A phenylalanine near the end of the target's last helix distinguished this site on DNA-directed RNA polymerase subunit Rpo11. Both helices of a 71-residue minibinder lay against it, within a largely nonpolar interface.

Target sequence: MPVRLLANDGVELKLRIVGEGTSTLQLFRSRLNDHPDVEYANFFIGHPDLDDPELYLRVKKGKNASKVMSELCDSIIGDFSALKI

Starting binder: KLFFALFHFLMLTLMRTRRVARQTREKEARGDDPKDIERLKREARRLQRIAERAIPPFNIEMKKFIAFANY

Structure prediction before any mutation:
């Protein structure tokens, strides 16, 4: 199971992500923190050999963490569409 | 697991495509060789096409990921 839900109350989302490297998580954290509805996003790795990463996301009051995740996907798609070649 | 793999791929591809596009604009501003500029434009279009093929499965995996996170 690559992703395990640890907590989700709509404003805070906590996930355990099995087998992901720090480069992927750093990119994900960076995109989340750039989102205007995100108050705080980070990941935590206790022991890299023994523990899997945990992702924490907190959104602003009145927003939904799952919707912010969907909007993050839409923003990536939009970035490709906005490219001028 | 697939969601994050696609996310990582798309982010890396976006960064590379932006870099190539910037290099192209810089060379155009300098008045560089048109053949070199066209080569860079072809590379940027190739990278964009590769990313466009990954977007539909990424959307599917995002929907699965959100459904999982809400369960």
């Amino acid at each position: 199971m690559p992703v395990r839900l640890l907590a989700n109350d709509g404003v805070e989302l906590k996930l355990r992500i099995v087998g992901e490297g720090t480069s992927t998580l750093q990119l994900f954290r960076s995109r989340l923190n750039d989102h205007p509805d995100v108050e705080y996003a980070n990941f935590f790795i206790g022991h890299p050999d023994l523990d899997d990463p945990e992702l924490y996301l907190r959104v602003k009051k009145g927003k939904n963490a799952s919707k912010v995740m969907s909007e993050l996907c839409d923003s990536i798609i939009g970035d490709f569409s906005a490219l001028k070649i | 697991k697939l969601f994050f793999a696609l996310f990582h791929f798309l982010m890396l591809t976006l960064m590379r495509t932006r870099r190539v596009a910037r290099q192209t604009r810089e060379k155009e501003a300098r008045g560089d060789d048109p053949k070199d500029i066209e080569r860079l434009k072809r590379e940027a279009r190739r990278l964009q096409r590769i990313a466009e093929r990954a977007i539909p499965p990424f959307n599917i995996e995002m929907k699965k990921f959100i459904a999982f996170a809400n369960y």

All structures and binding effects described here were predicted by a model, and experiments might show something different. Each mutant was made from the incumbent, the best design up to that point. Substituted residues belong to the binder, and the partners they touch belong to the target.

## Mutant 1: M15A

Met15, in the binder's first helix, only grazed the target's Leu27. Shortening it to alanine was computed to be neutral, and the starting design stayed. Ala15 had no lasting partner, which suggests that the methionine had contributed little.

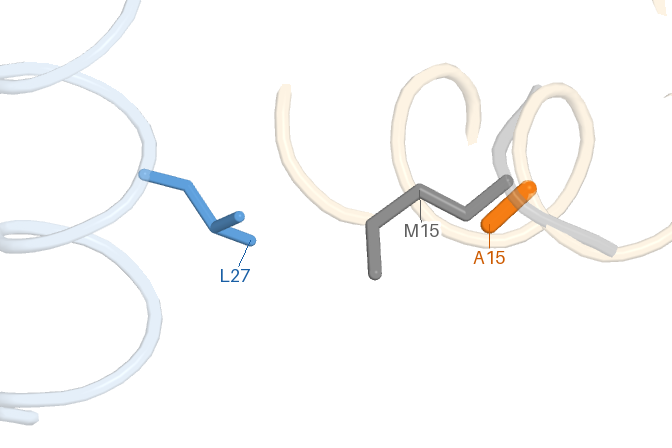
M15A beside the target's Leu27, with the old side chain in gray, the new one in orange and target residues in blue. In every panel, a dashed line is a polar contact in that particular model; the text counts only contacts that most of the models share.

## Mutant 2: I66N

Ile66, in the second helix, rested against the target's Ser70. Asparagine brought a large predicted loss and was discarded. The mutant could not be placed reliably on the target, perhaps because a polar amide is costly to bury where a hydrocarbon had fitted.

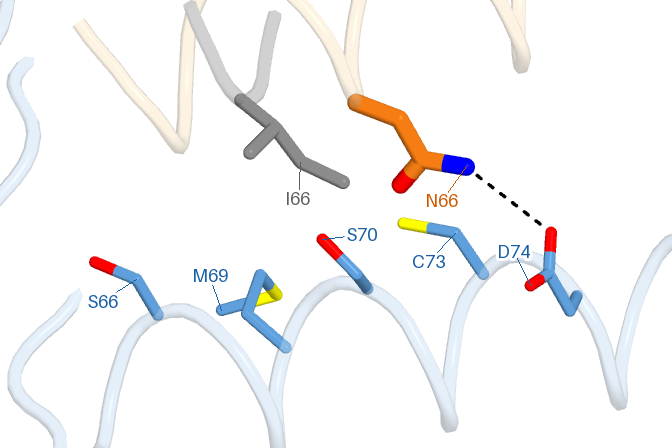
I66N with the target's Ser66, Met69, Ser70, Cys73 and Asp74.

## Mutant 3: K1S

Lys1, at the binder's amino terminus, touched the target's Pro2. Serine was computed to be strongly favorable, and this mutant became the incumbent. Ser1 kept that contact and added a backbone hydrogen bond to Glu20, while the distant binder residue Arg25 bonded to the backbone of the target's Lys84. A small side chain may have let the terminus settle into hydrogen-bonding position.

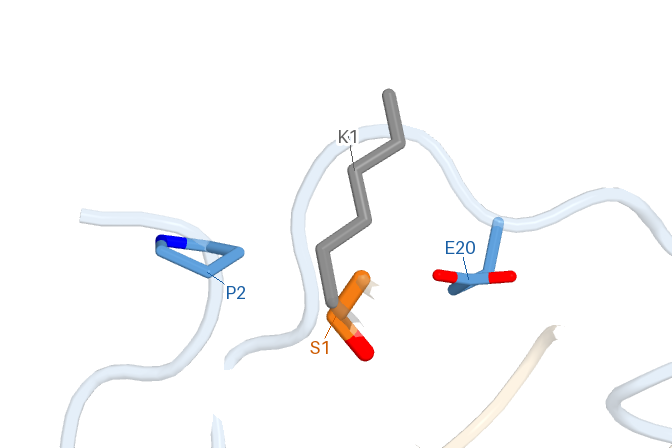
K1S with the target's Pro2 and Glu20.

## Mutant 4: N59D

Asn59, in the second helix, lay against the target's Cys73. Aspartate left predicted binding about the same and was not kept. It preserved the contact, and its negative charge near the target's Asp74 apparently cost little.

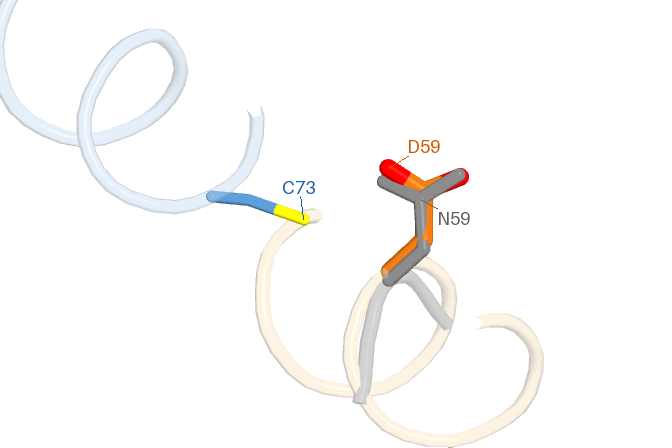
N59D with the target's Cys73.

## Mutant 5: Y71W

The binder's last residue, Tyr71, brushed the target's Leu5. Tryptophan produced neither a predicted gain nor a loss, so tyrosine stayed. The larger ring made equally marginal contact and probably buried little extra surface.

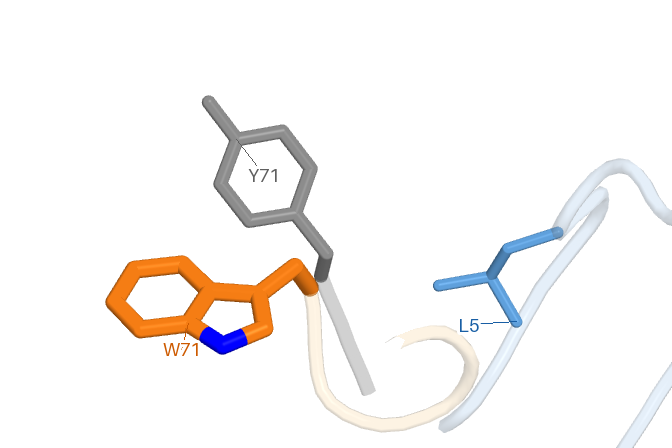
Y71W with the target's Leu5.

## Mutant 6: A69R

Ala69, late in the second helix, lightly touched the target's Leu5, Asn8, Leu13 and Leu15. Arginine was computed to be neutral and was not adopted. It skimmed only Leu5, and the binder's Asn70 lost its hydrogen bond to the target's Ser66. The charged side chain presumably had little to gain among these leucines.

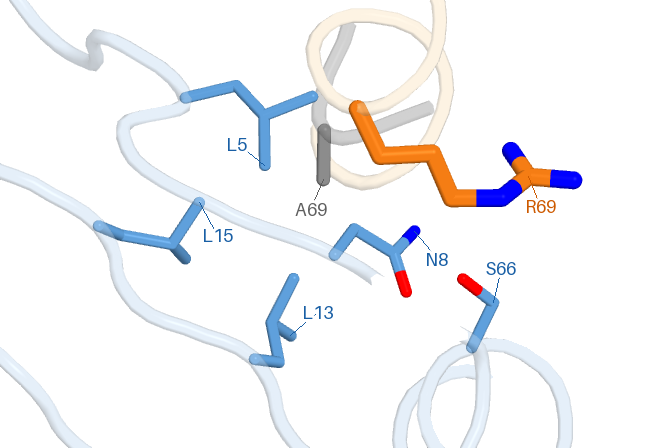
A69R with the target's Leu5, Asn8, Leu13, Leu15 and Ser66.

## Mutant 7: A21I

Ala21, in the first helix, scarcely reached Lys84 in the target's tail. Isoleucine gave a predicted gain and was carried forward. It packed against Leu83 and Ile85, and the binder's Arg25 added a hydrogen bond to the Ile85 backbone. Covering two nonpolar tail residues likely outweighed the packing lost elsewhere.

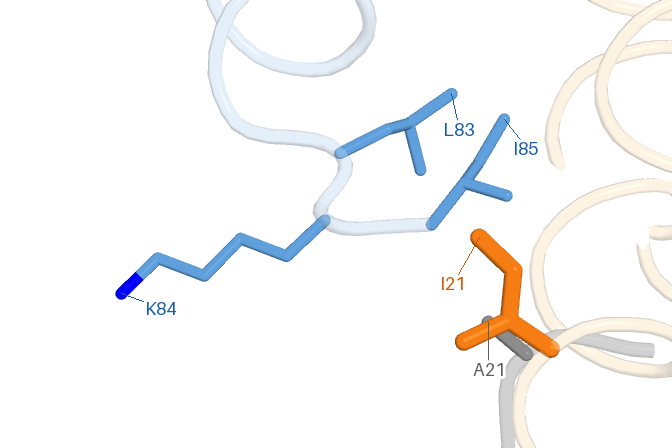
A21I with the target's Leu83, Lys84 and Ile85.

## Mutant 8: M62Q and A69I

In the second helix, Met62 lay against the target's Ser70 and Cys73, and Ala69 made a backbone hydrogen bond to Asn8. Substituting glutamine and isoleucine, respectively, was computed to be strongly unfavorable, and the incumbent stood. No dependable model of the complex emerged, so contacts could not explain the loss, and neither substitution could be singled out.

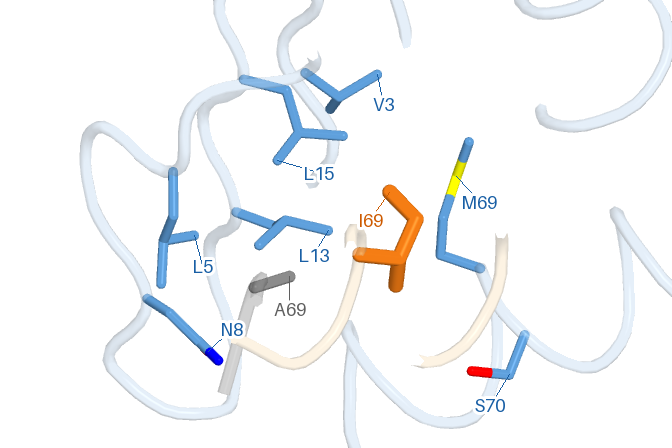
A69I with target residues including Leu5, Asn8, Leu13, Leu15 and Met69.

## Mutant 9: A51T

Ala51, in the second helix, sat against the target's Phe80, the ring shared by both binder helices. A predicted loss followed the change to threonine, so alanine stayed. Thr51 still touched the ring, but the binder's Thr13 lost Phe80 and its Lys41 lost Ile85. The branched side chain may have crowded a closely fitted spot.

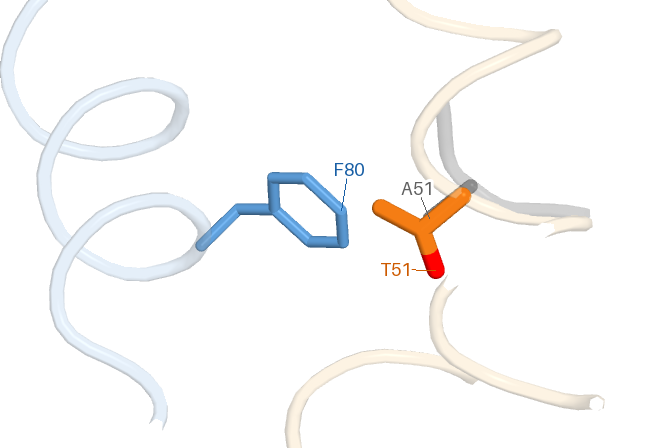
A51T with the target's Phe80.

## Mutant 10: Q48L and A69I

Gln48, in the second helix, touched the target's Ile85, while Ala69 had its backbone bond to Asn8. Leucine at 48 with isoleucine at 69 was computed to be favorable, and both entered the incumbent. Leu48 bridged Phe80 and Ile85. Ile69 kept the hydrogen bond and reached the target's Leu13, Ser66 and Met69. Both plausibly buried more nonpolar surface, although their shares of the gain could not be separated.

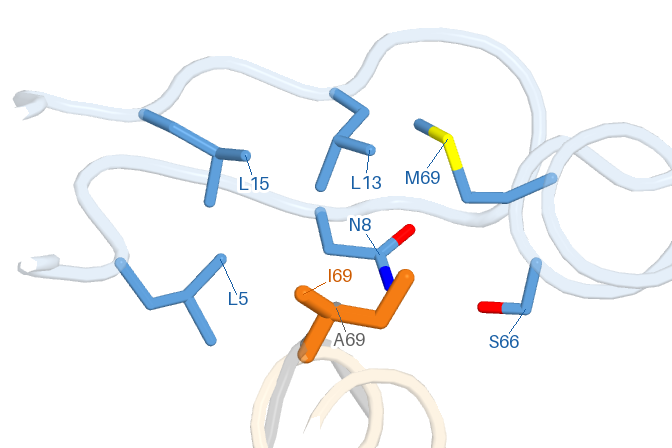
A69I with the target's Leu5, Asn8, Leu13, Leu15, Ser66 and Met69.

## Mutant 11: S1R

Ser1 made a backbone hydrogen bond to the target's Glu20. With arginine the predicted loss was large, and serine was retained. Arg1 lay against Pro2 and Val3 but lacked the bond, as lysine had. Long, positively charged side chains seemed to hold the terminus in a poorer position, despite the target's nearby glutamate.

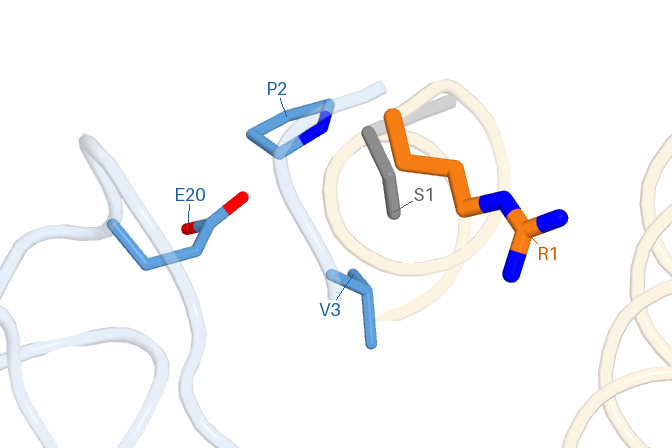
S1R with the target's Pro2, Val3 and Glu20.

## Mutant 12: N59R

In this incumbent, Asn59 made glancing contact with the target's Ile77. Arginine changed little in the prediction and was set aside. It packed more fully against Ile77, but since neither charge had made a difference here, the position appeared permissive.

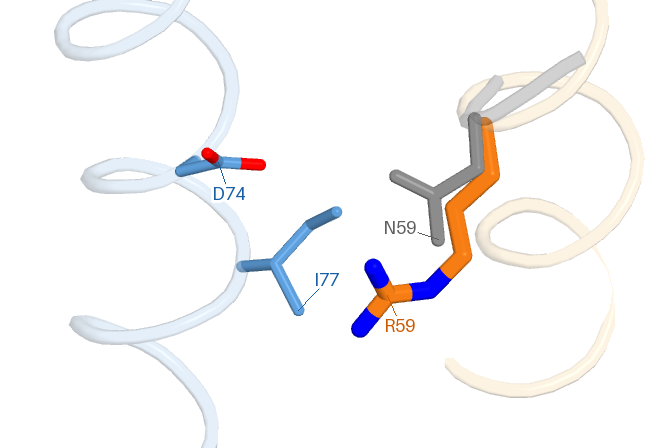
N59R with the target's Asp74 and Ile77.

## Mutant 13: M62Q

Met62 rested on the target's Cys73. Glutamine alone was computed to be neutral, and methionine stayed. Gln62 kept the contact and hydrogen-bonded to Asp74, perhaps just repaying the cost of taking its amide out of water. This mutant contained both substitutions of mutant 8, now alongside Leu48, and the contacts did not explain why the pair was tolerated here.

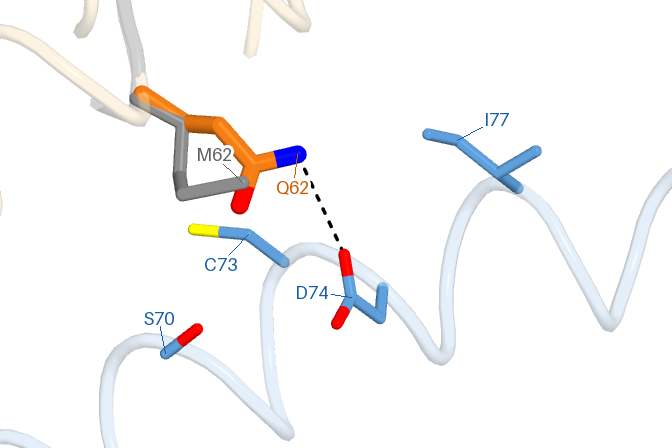
M62Q with the target's Ser70, Cys73, Asp74 and Ile77.

## Mutant 14: I21F and L48A

Ile21 covered the target's Leu83 and Ile85, and Leu48 spanned Phe80 and Ile85. Enlarging the first to phenylalanine while trimming the second to alanine caused a large predicted loss, and neither was kept. The binder's placement became uncertain. Crowding by the ring, a gap left by the leucine, or both could have been responsible.

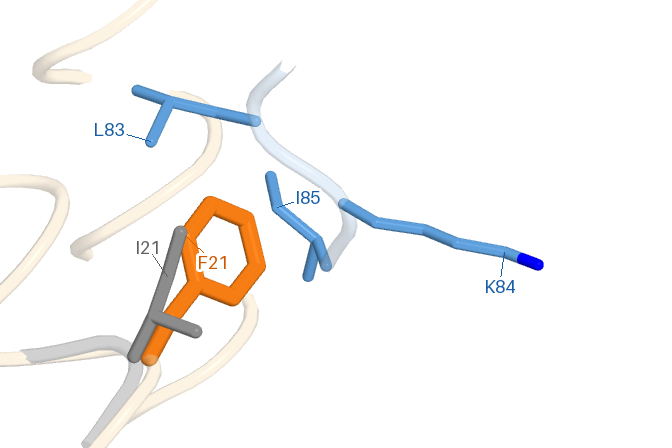
I21F, with the mutant laid onto the earlier design's pose, beside the target's Leu83, Lys84 and Ile85.

## Mutant 15: I69L

Ile69 touched the target's Leu13, Ser66 and Met69 and made the backbone bond to Asn8. Predicted binding was essentially unchanged with leucine, so isoleucine remained. Leu69 traded Ser66 for Leu15 and kept the rest, suggesting that this patch accepted either aliphatic shape.

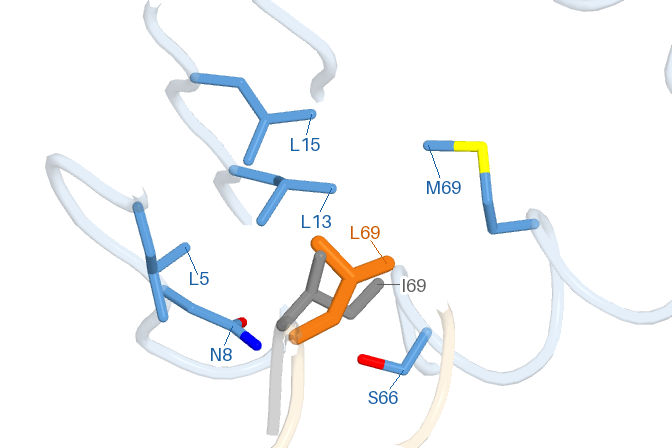
I69L with the target's Leu5, Asn8, Leu13, Leu15, Ser66 and Met69.

## Mutant 16: R18G and A51K

Arg18, in the first helix, formed a salt bridge with the target's Asp79 while lying near the like-charged Arg31, and Ala51 abutted Phe80. Glycine at 18 with lysine at 51 was computed to be strongly unfavorable, and the pair was dropped. The salt bridge vanished. Lys51 touched Phe80 and bonded to its backbone, but the binder's Leu48 lost Phe80, and its Arg25 and Arg45 lost Ile85. The missing bridge, glycine's tendency to weaken helices and bulk at 51 were all possible causes.

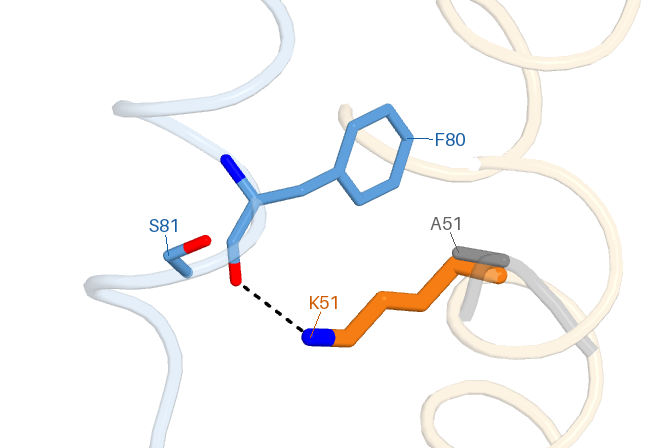
A51K with the target's Phe80 and Ser81.

## Mutant 17: R22K

Arg22, in the first helix, had no persistent partner on the target. Lysine was neutral in the prediction and was not taken up. It found no partner either, as might be expected of a charge-preserving exchange away from the interface.

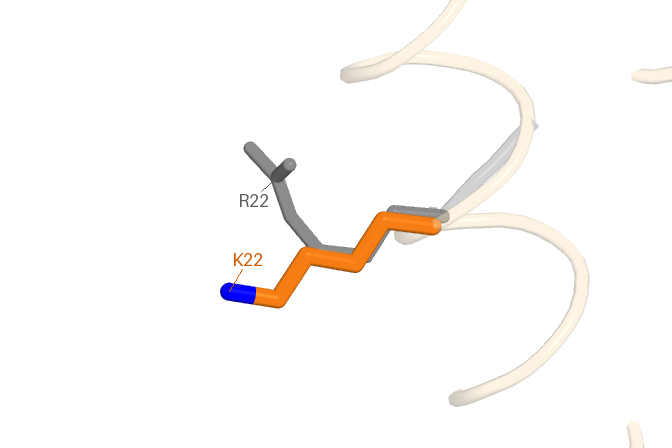
R22K, with no target residue close enough to be drawn.

## Mutant 18: M62Y

Met62 still lay against the target's Cys73. Tyrosine yielded no clear predicted gain or loss, leaving the incumbent in place. It touched Ser70, Cys73 and Asp74 and hydrogen-bonded to the aspartate. As with glutamine, the new bond may merely have replaced bonds to water.

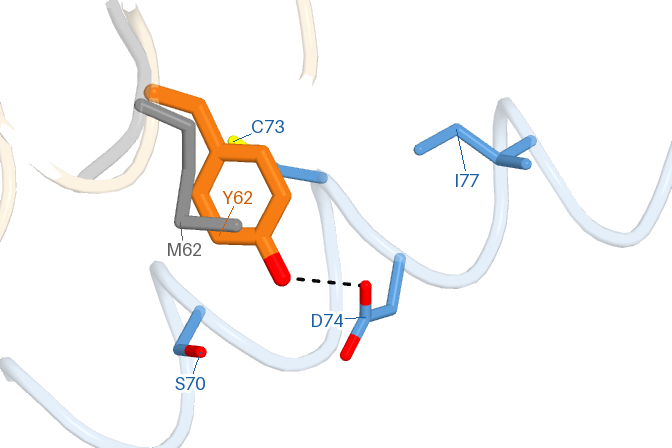
M62Y with the target's Ser70, Cys73, Asp74 and Ile77.

## Mutant 19: I21Q

Ile21 packed against Leu83 and Ile85 in the target's tail. Glutamine led to a large predicted loss and was rejected. Gln21 held no stable contact, the binder's Arg25 lost its bonds to the tail's backbone, and its Lys41 parted from Ile85. Nonpolar packing at 21 probably kept the tail in place for these neighbors.

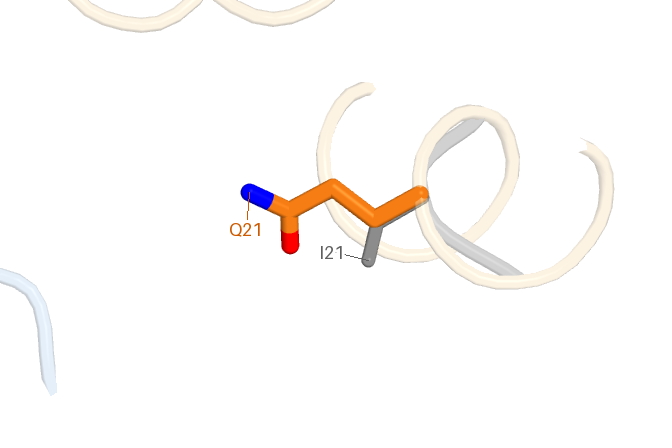
I21Q, with the old binder laid onto the new pose and no target residue close enough to be drawn.

## The best design and what the target favored

Mutant 10, carrying K1S, A21I, Q48L and A69I, ranked best overall, with a large predicted gain over the start and a confidently modelled interface.

Final binder: SLFFALFHFLMLTLMRTRRVIRQTREKEARGDDPKDIERLKREARRLLRIAERAIPPFNIEMKKFIAFINY

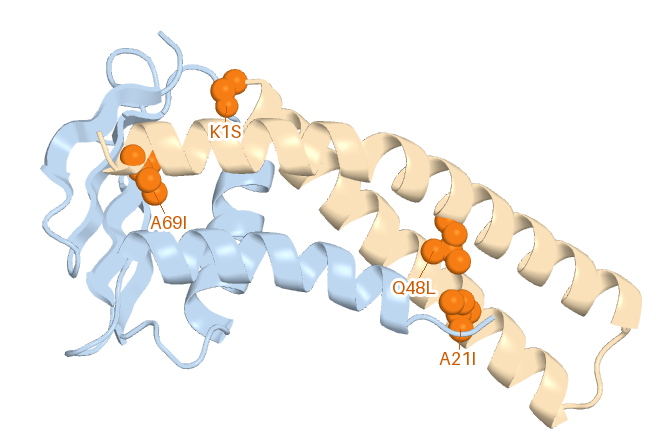
The whole final complex, with the target in pale blue, the binder in pale orange and side chains that differ from the start as orange spheres.

The predictions favored a long nonpolar face. The binder's Phe3, Phe4 and Phe7 gathered around the target's Phe28, its Phe65 and Phe68 covered the target's strands, and its Leu10, Thr13 and Leu14 met Phe80, although none of these was varied. Around the target's Phe80 and tail, the preferred binder had a small alanine at 51 and an aliphatic isoleucine at 21. Leucine at 48 and isoleucine at 69 were favored as a pair, with leucine serving equally at 69. Polar contacts completed the modelled interface: a small serine at 1 allowed a backbone bond to the target's Glu20, the binder's Arg18 paired with Asp79, and its Arg25 held the tail's backbone.

The predictions argued against long, positively charged residues at binder position 1, polar amides at 21 or 66, and added bulk at 51. Single substitutions at 15, 22, 59, 62 and 71 made little computed difference, even when they added a contact or a hydrogen bond.